Target, a DSBA-like thioredoxin domain protein from Jeotgalicoccus: MDVEVYLDTSCPFCYIGKRNLETALKEFGEDKFNVIYKSFELDNQAEKYPTKSLYETLAMRYNSTEEAVKENNKPLISNAKKIGITLNLDNIVPSNTRDAHRLIKYAAETGHEHDVLEALYYAHFTENKNLADFETLVEIASNNGLDANKTRVMLKDASIYTEEVIADENYAYVLGIQGVPFFIFNKTHALNGARESQHYIDAILQASGDEK

Starting minibinder: RFFFRFFEFDEKQQEALKKFLEGMSEEEKKRFMKRMKEQAKIYKNFFRNNDDDDDDEEFVDGFLAGLGIVYAYFSGNEDGSEFALEVLEIFFR

Modelled complex:
Amino acid sequence: MDVEVYLDTSCPFCYIGKRNLETALKEFGEDKFNVIYKSFELDNQAEKYPTKSLYETLAMRYNSTEEAVKENNKPLISNAKKIGITLNLDNIVPSNTRDAHRLIKYAAETGHEHDVLEALYYAHFTENKNLADFETLVEIASNNGLDANKTRVMLKDASIYTEEVIADENYAYVLGIQGVPFFIFNKTHALNGARESQHYIDAILQASGDEK
Amino acid sequence: RFFFRFFEFDEKQQEALKKFLEGMSEEEKKRFMKRMKEQAKIYKNFFRNNDDDDDDEEFVDGFLAGLGIVYAYFSGNEDGSEFALEVLEIFFR
């Protein structure tokens, strides 16, 4: 069964949803699924080296205060902790995600996209590294089965994998996918957003039943 | 929970989408039209089977807006008109 996942590396709900999807896939045997990551950029105008905090960025975006944003994120942090995800939101670097998505596309050529994506989420949310920094991306890639020098060459040439990222986003526009995470099961069923693992289990059963 | 894209679909993005559609081979167009029909069936199920999420309307409305753009681009021939009717029939039987 193909499972398409539209996601962004800056999105904490994408990290949670990916983890809960993986829990659901284990119920059926992970080898029965082909998980395909599709690029989605929440903010394609984000700076590579931002000077504002995540809370300041979100407060400006939603016409709110940093205090309100921080308070509203406390349930998210506590719920993530329950599934083994540490969200260190105070020191997030809210940088541009284009090159992280290009890296995921590159990793997919050799079947390393799953490990690379997990490492990108950990680096961003738990270690608070800057995912727009090329040497940070090279380190993540080399720790997850990719050649450091080839990765650096790929990143330095902005034309490589940029069209593939944009194509995913063009598909998202015409398919009505306006937010992430968005999960498509066997092109017959979908779930929007991070859900409890049981919801993904139910979607898999429905998508399998329609084939029968 | 999910996050929406922070940008409206503006004139520059419409031009980029137009160039994307223009760059398709006939085989790519056939696969693309098939994919849009599959997505229409997914969104039809949102109305019938997935009634616990008020945000479902945002995704359906986005799809209909995207369909309108694709139809306007493809409406210069019979294939484009037939495609749009097939997608609408999925929604309305």

The binder's N-terminal loop lay along target loops bearing Phe13, Leu42 and Gln178. Its helices covered the target helix ending in Val174 and Leu175, and the neighboring strands around Phe182. All structures and outcomes here were computed, not measured. Each step mutated the baseline, the best design so far, and was carried forward only if it ranked higher.

## Step 1: Arg5 and Phe20

In p.Arg5Gln + p.Phe20Leu, the original arginine had touched target Phe40 and hydrogen-bonded to the backbone of Ile177 and Gln178. Phe20 had rested on target Ala167, Asn170 and Tyr171. The variant ranked lower, with no reliable pose. Both replacements were smaller and may have left gaps.

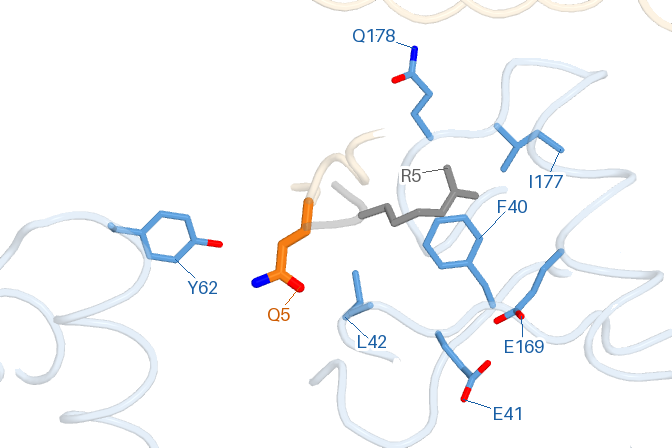
p.Arg5Gln overlaid on the baseline pose near target Phe40 and Gln178, with the old side chain gray, the new orange and target residues blue. These views use one predicted model apiece and draw its polar contacts as dashes; the description keeps to bonds found in a majority of the models.

## Step 2: Phe3 and Phe63

p.Phe3Asp + p.Phe63Arg replaced rings that met target Pro12, Phe13 and Leu42 (Phe3) and Leu175 (Phe63). The pair was predicted to destabilize the complex greatly, and its placement was uncertain. Charges probably suited these greasy surfaces poorly.

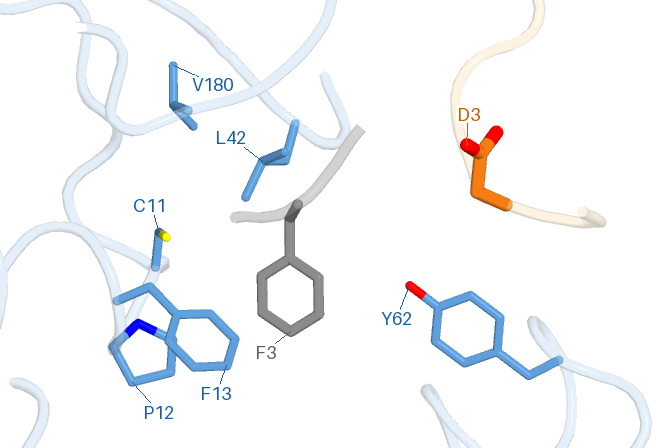
p.Phe3Asp overlaid on the baseline pose beside target Pro12 and Phe13.

## Step 3: Phe9 and Phe59

Before p.Phe9Tyr + p.Phe59His, Phe9 leaned on target Tyr173, and Phe59 on target Ile177, Gln178, Phe182 and Asn192. The ranking barely moved. Both new rings kept those partners. His59 added hydrogen bonds to the target backbone, perhaps offset by the loss of binder Glu58's bond to Gln178.

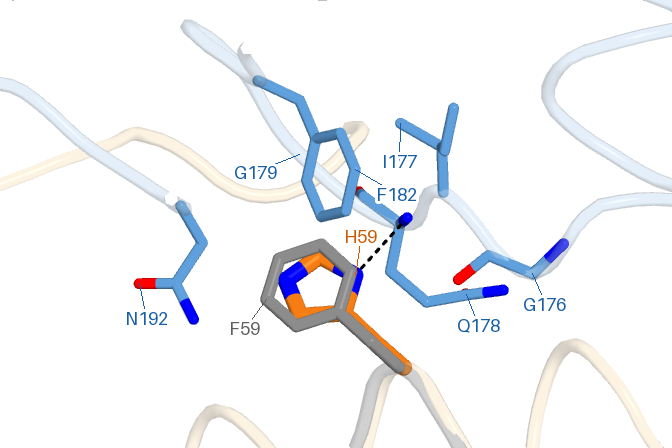
p.Phe59His among target Ile177, Gln178 and Phe182.

## Step 4: Phe2 and Phe6

p.Phe2Asn + p.Phe6Pro removed rings touching target Val180, Asn192 and Gly193 (Phe2) and Leu42, Asp43 and Arg61 (Phe6). Predicted stability stayed about level. Pro6, which has no amide hydrogen, lost a backbone bond to target Leu42, but binder Arg5 gained a salt bridge to target Glu169. Neither ring seemed essential.

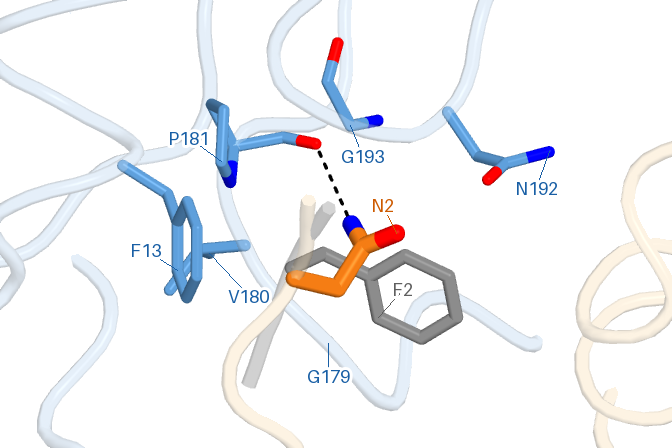
p.Phe2Asn near target Val180 and Gly193.

## Step 5: Arg1 and Gln39

Next came p.Arg1Glu + p.Gln39Glu. Arg1 had contacted target Phe13 and Ala194, while Gln39 lay against target Leu175. This design ranked far lower and could not be placed confidently. Burying a carboxylate against leucine may have been costly, though the charge reversal at position 1 could also have mattered.

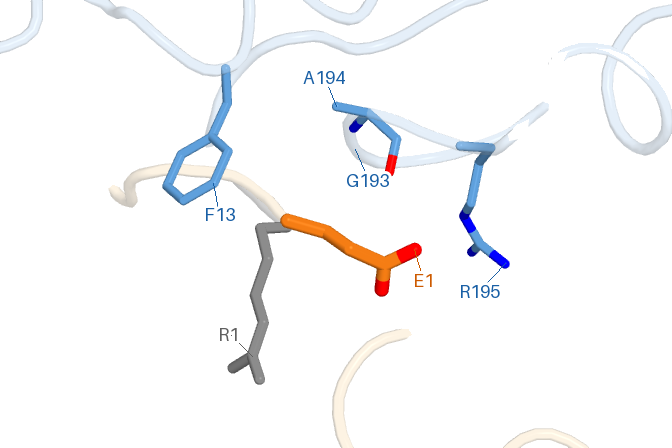
p.Arg1Glu near target Phe13 and Arg195.

## Step 6: Glu38 and Tyr43

p.Glu38Lys + p.Tyr43Gly altered the second helix, where Glu38 touched target Lys187 and Tyr43 both covered target Leu175 and bonded to its backbone. Strong destabilization was predicted, without a dependable pose. Lys38 may have repelled the target lysine, while glycine removed the ring and likely weakened the helix.

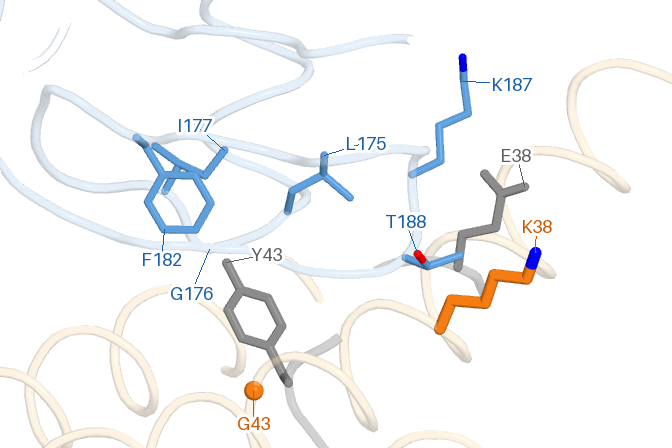
p.Glu38Lys + p.Tyr43Gly near target Lys187 and Leu175.

## Step 7: Phe2 and Arg5

p.Phe2Met + p.Arg5Val revisited the ring beside target Val180 and the arginine beside target Phe40. It ranked lower, its pose unresolved. Since Phe2 had already been replaced at little apparent cost, losing the arginine's reach was the likelier cause.

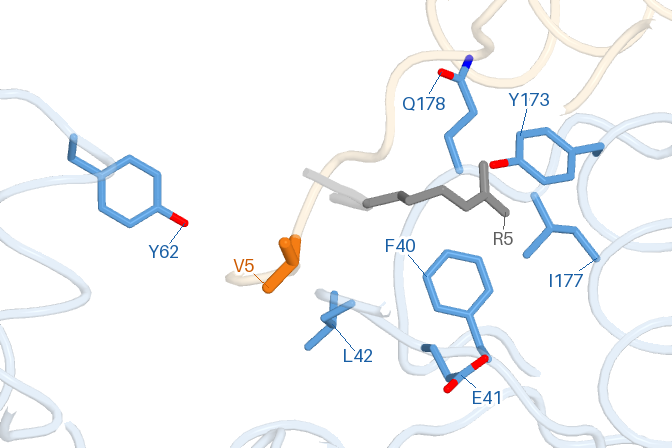
p.Arg5Val overlaid on the baseline pose near target Phe40 and Ile177.

## Step 8: Phe7 and Glu38

With p.Phe7Pro + p.Glu38Asn, the old contacts were to target Asp43 and Asn44 (Phe7) and Lys187 (Glu38). The mutations were predicted to destabilize the complex, and no trustworthy pose emerged. Proline may have constrained the loop, and asparagine gave up a charge complementary to the lysine.

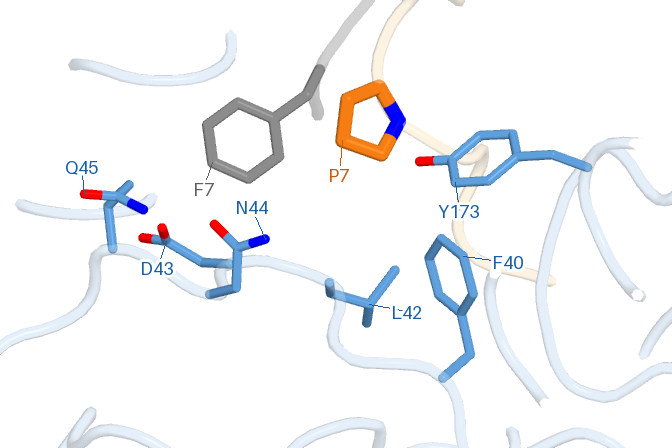
p.Phe7Pro beside target Asp43 and Asn44.

## Step 9: Phe2 and Phe4

p.Phe2Asn + p.Phe4Met changed the ring near target Gly193 and another that touched only target Gln178. The design ranked higher and became the baseline.

Asn2 hydrogen-bonded to the backbone of target Ala194. Met4 settled against target Cys11, Phe13 and Leu42 and made a backbone bond to Val180, largely taking over binder Phe3's role. The loop had apparently slid by one residue, perhaps because flexible methionine fitted that nonpolar patch well.

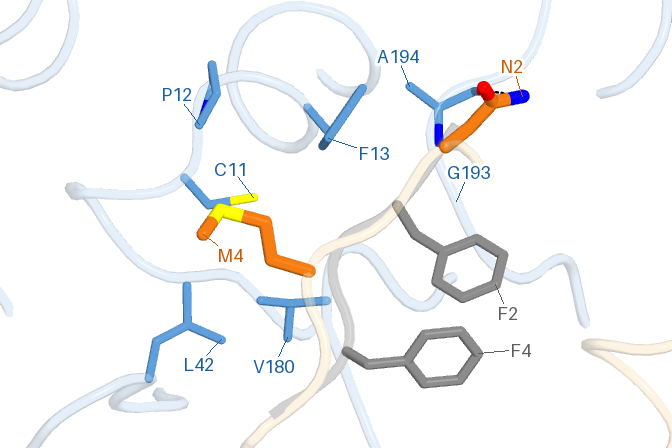
p.Phe2Asn + p.Phe4Met near target Phe13, Val180 and Ala194, with the old binder overlaid on the new pose.

## Step 10: Phe6 and Phe59

p.Phe6Arg + p.Phe59Asp replaced Phe6, now against target Phe40, Leu42 and Tyr173, and Phe59, against target Ile177 and Phe182. The ranking fell sharply, leaving no credible pose. Aspartate was a plausible culprit, putting a short, charged side chain where a ring had covered hydrophobic residues.

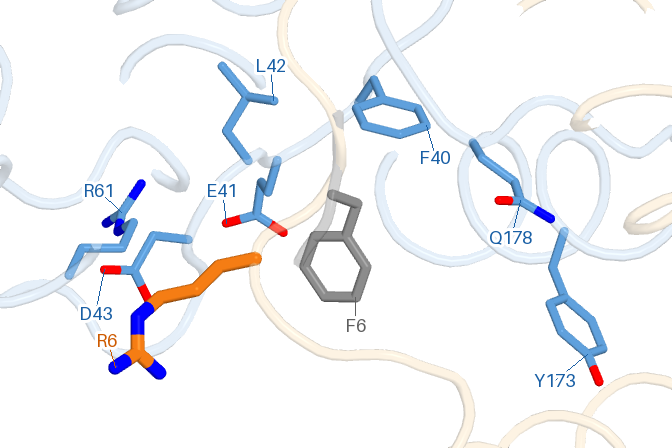
p.Phe6Arg near target Phe40 and Tyr173.

## Step 11: Leu17 and Tyr43

Ahead of p.Leu17His + p.Tyr43Gln, Leu17 touched target Val174, and Tyr43 bonded to the backbone of target Leu175 and Gly176. The complex was predicted to be much less stable, with its geometry unclear. As in step 6, losing tyrosine may have hurt, but histidine also put a polar group beside valine.

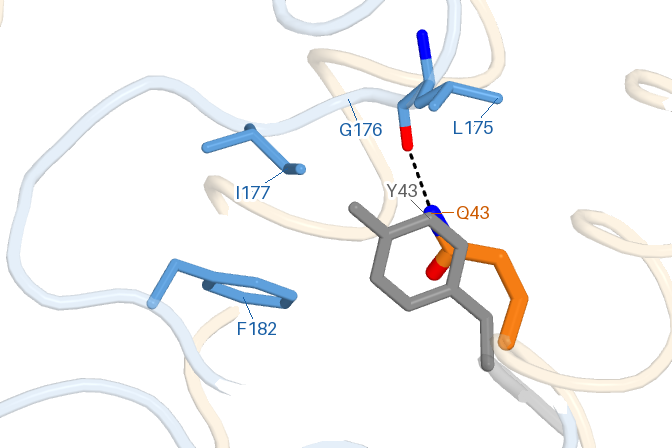
p.Tyr43Gln beside target Leu175 and Gly176.

## Step 12: Arg31 and Phe63

p.Arg31Phe + p.Phe63Tyr paired a position lacking steady target contact with the ring on target Leu175. It ranked far lower and gave no convincing pose. Position 63 may have had no tolerance for even a hydroxyl, although an effect of Phe31 on the fold could not be excluded.

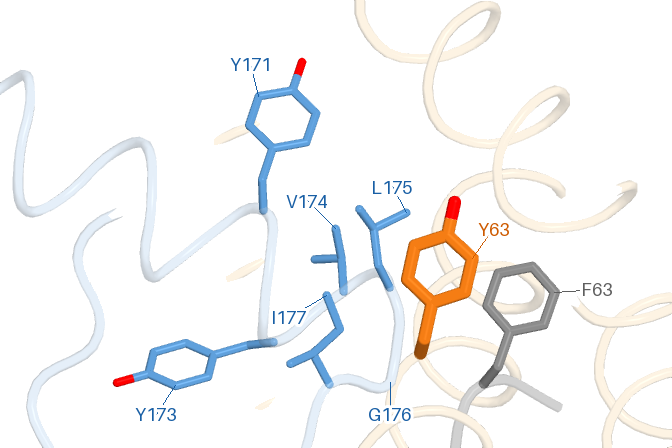
p.Phe63Tyr overlaid on the baseline pose near target Val174 and Leu175.

## Step 13: Gln39 and Phe46

In p.Gln39Met + p.Phe46Trp, the outgoing glutamine touched target Leu175, and the phenylalanine target Phe182 and Ala190. Together the mutations were predicted to stabilize the complex, and both joined the baseline.

Met39 kept Leu175 and also reached target Phe182 and Ile184, while Trp46 retained its predecessor's partners with a broader ring. Fuller hydrophobic packing probably helped, though the two contributions could not be separated.

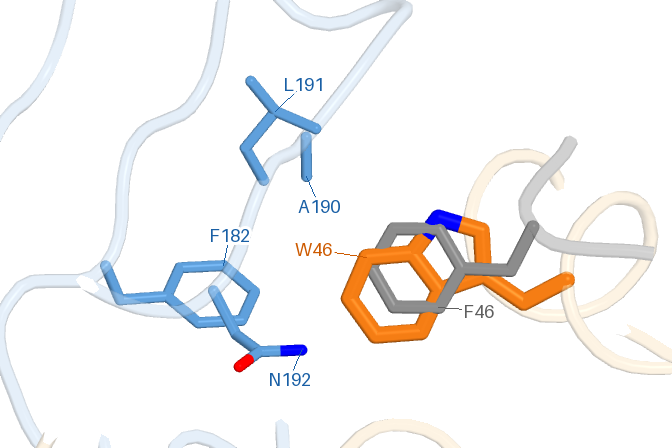
p.Phe46Trp against target Phe182 and Ala190.

## Step 14: Arg5 and Tyr73

p.Arg5Tyr + p.Tyr73His changed the arginine, then contacting target Phe40, Arg61, Ile177 and Gln178, and a tyrosine with no lasting target contact. The result ranked lower. His73 stayed clear of the target, while Tyr5 moved to the target's Phe13 patch and displaced binder Met4. The loop had seemingly slipped again, giving up the arginine's hydrogen bonds.

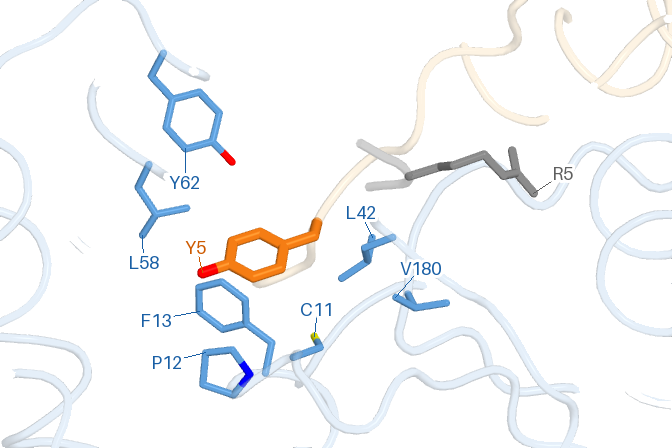
p.Arg5Tyr near target Phe13 and Leu42, with the old binder overlaid on the new pose.

## Step 15: Leu17 and Phe59

p.Leu17Gln + p.Phe59Tyr involved the leucine on target Asn170, Tyr173 and Val174, and the ring by target Gln178 and Phe182. Destabilization was predicted. Gln17 bonded to Asn170 but lost Val174, and Tyr59 bonded to the backbone of target Gly179 but lost Gln178. The new hydrogen bonds apparently did not repay the lost packing.

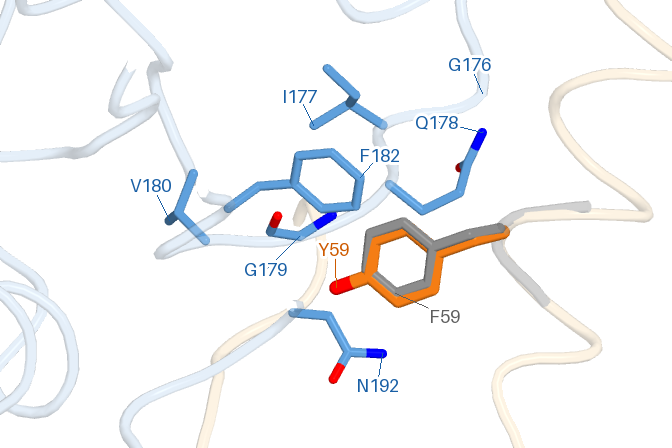
p.Phe59Tyr near target Gly179 and Phe182.

## Step 16: Phe9 and Arg35

Before p.Phe9Met + p.Arg35Asn, Phe9 rested on target Tyr173, while Arg35 lay over target Leu175 and formed a salt bridge with target Glu4. The variant ranked lower. Met9 kept its partner, but the short Asn35 only grazed the target, making the lost bridge and packing the likelier explanation.

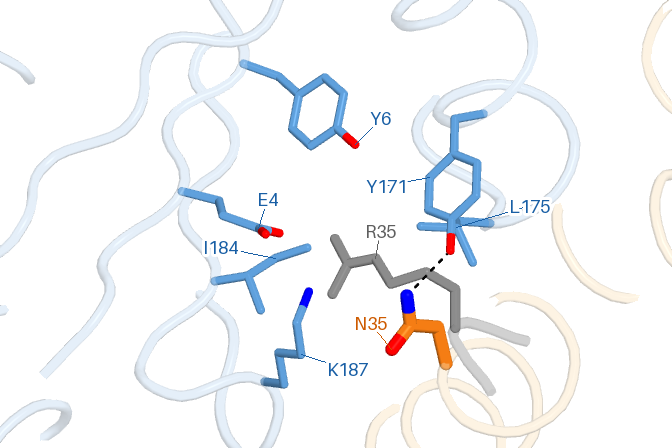
p.Arg35Asn near target Glu4 and Leu175.

## Step 17: Arg5 and Phe6

p.Arg5Tyr + p.Phe6Arg changed the arginine by target Phe40 and Gln178 and its neighbor, then on target Leu42, Asp43 and Arg61. The combination ranked higher and became the baseline.

Tyr5 lay against target Gln178, and Arg6 took over Arg5's contact with Phe40 and its bonds to the Ile177 and Gln178 backbone. Binder Asp10 gained a hydrogen bond to target Asn44. Each mutation had appeared in a lower-ranked pair, but together they moved the arginine along by one residue, plausibly matching the shift in step 9.

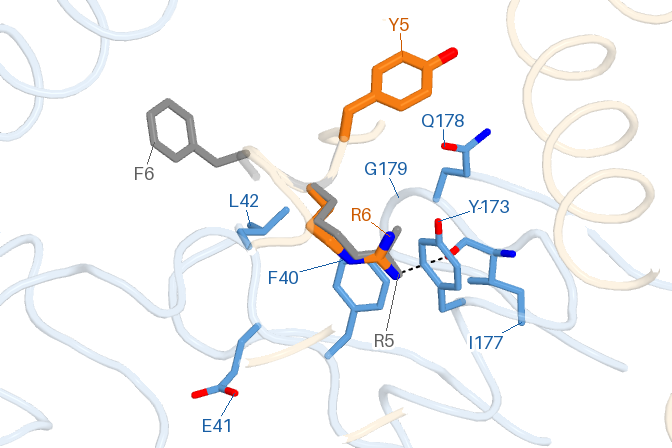
p.Arg5Tyr + p.Phe6Arg near target Phe40, Ile177 and Gln178.

## The final design

The best design overall: RNFMYRFEFDEKQQEALKKFLEGMSEEEKKRFMKRMKEMAKIYKNWFRNNDDDDDDEEFVDGFLAGLGIVYAYFSGNEDGSEFALEVLEIFFR

It carried p.Phe2Asn + p.Phe4Met + p.Arg5Tyr + p.Phe6Arg + p.Gln39Met + p.Phe46Trp and ranked far above the start, with a confidently predicted interface.

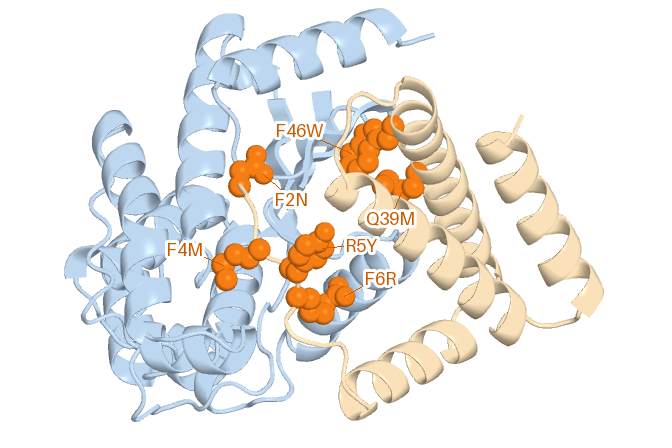
The final complex, with the target pale blue, the binder pale orange and mutated side chains as orange spheres.

## What the target wants

The predictions favored a binder loop that hydrogen-bonded along the target backbone at Ala194, Val180, Gln178 and Leu42. It worked best with Asn2 beside target Ala194, nonpolar Met4 on the Phe13 patch and an arginine, finally at position 6, beside target Phe40.

On the helices, they favored hydrophobic cover for target Val174, Leu175 and Phe182, supplied by binder Leu17, Met39, Trp46, Phe59 and Phe63. Binder Tyr43 added a hydrogen bond to the target backbone, and Arg35 a salt bridge to target Glu4.

Because mutations came in pairs, single-residue lessons remained inferences. Still, the predictions argued against charges at binder positions 39, 59 and 63, polar residues at 17, shorter side chains at 35 and 43, and removing the loop's arginine without supplying another.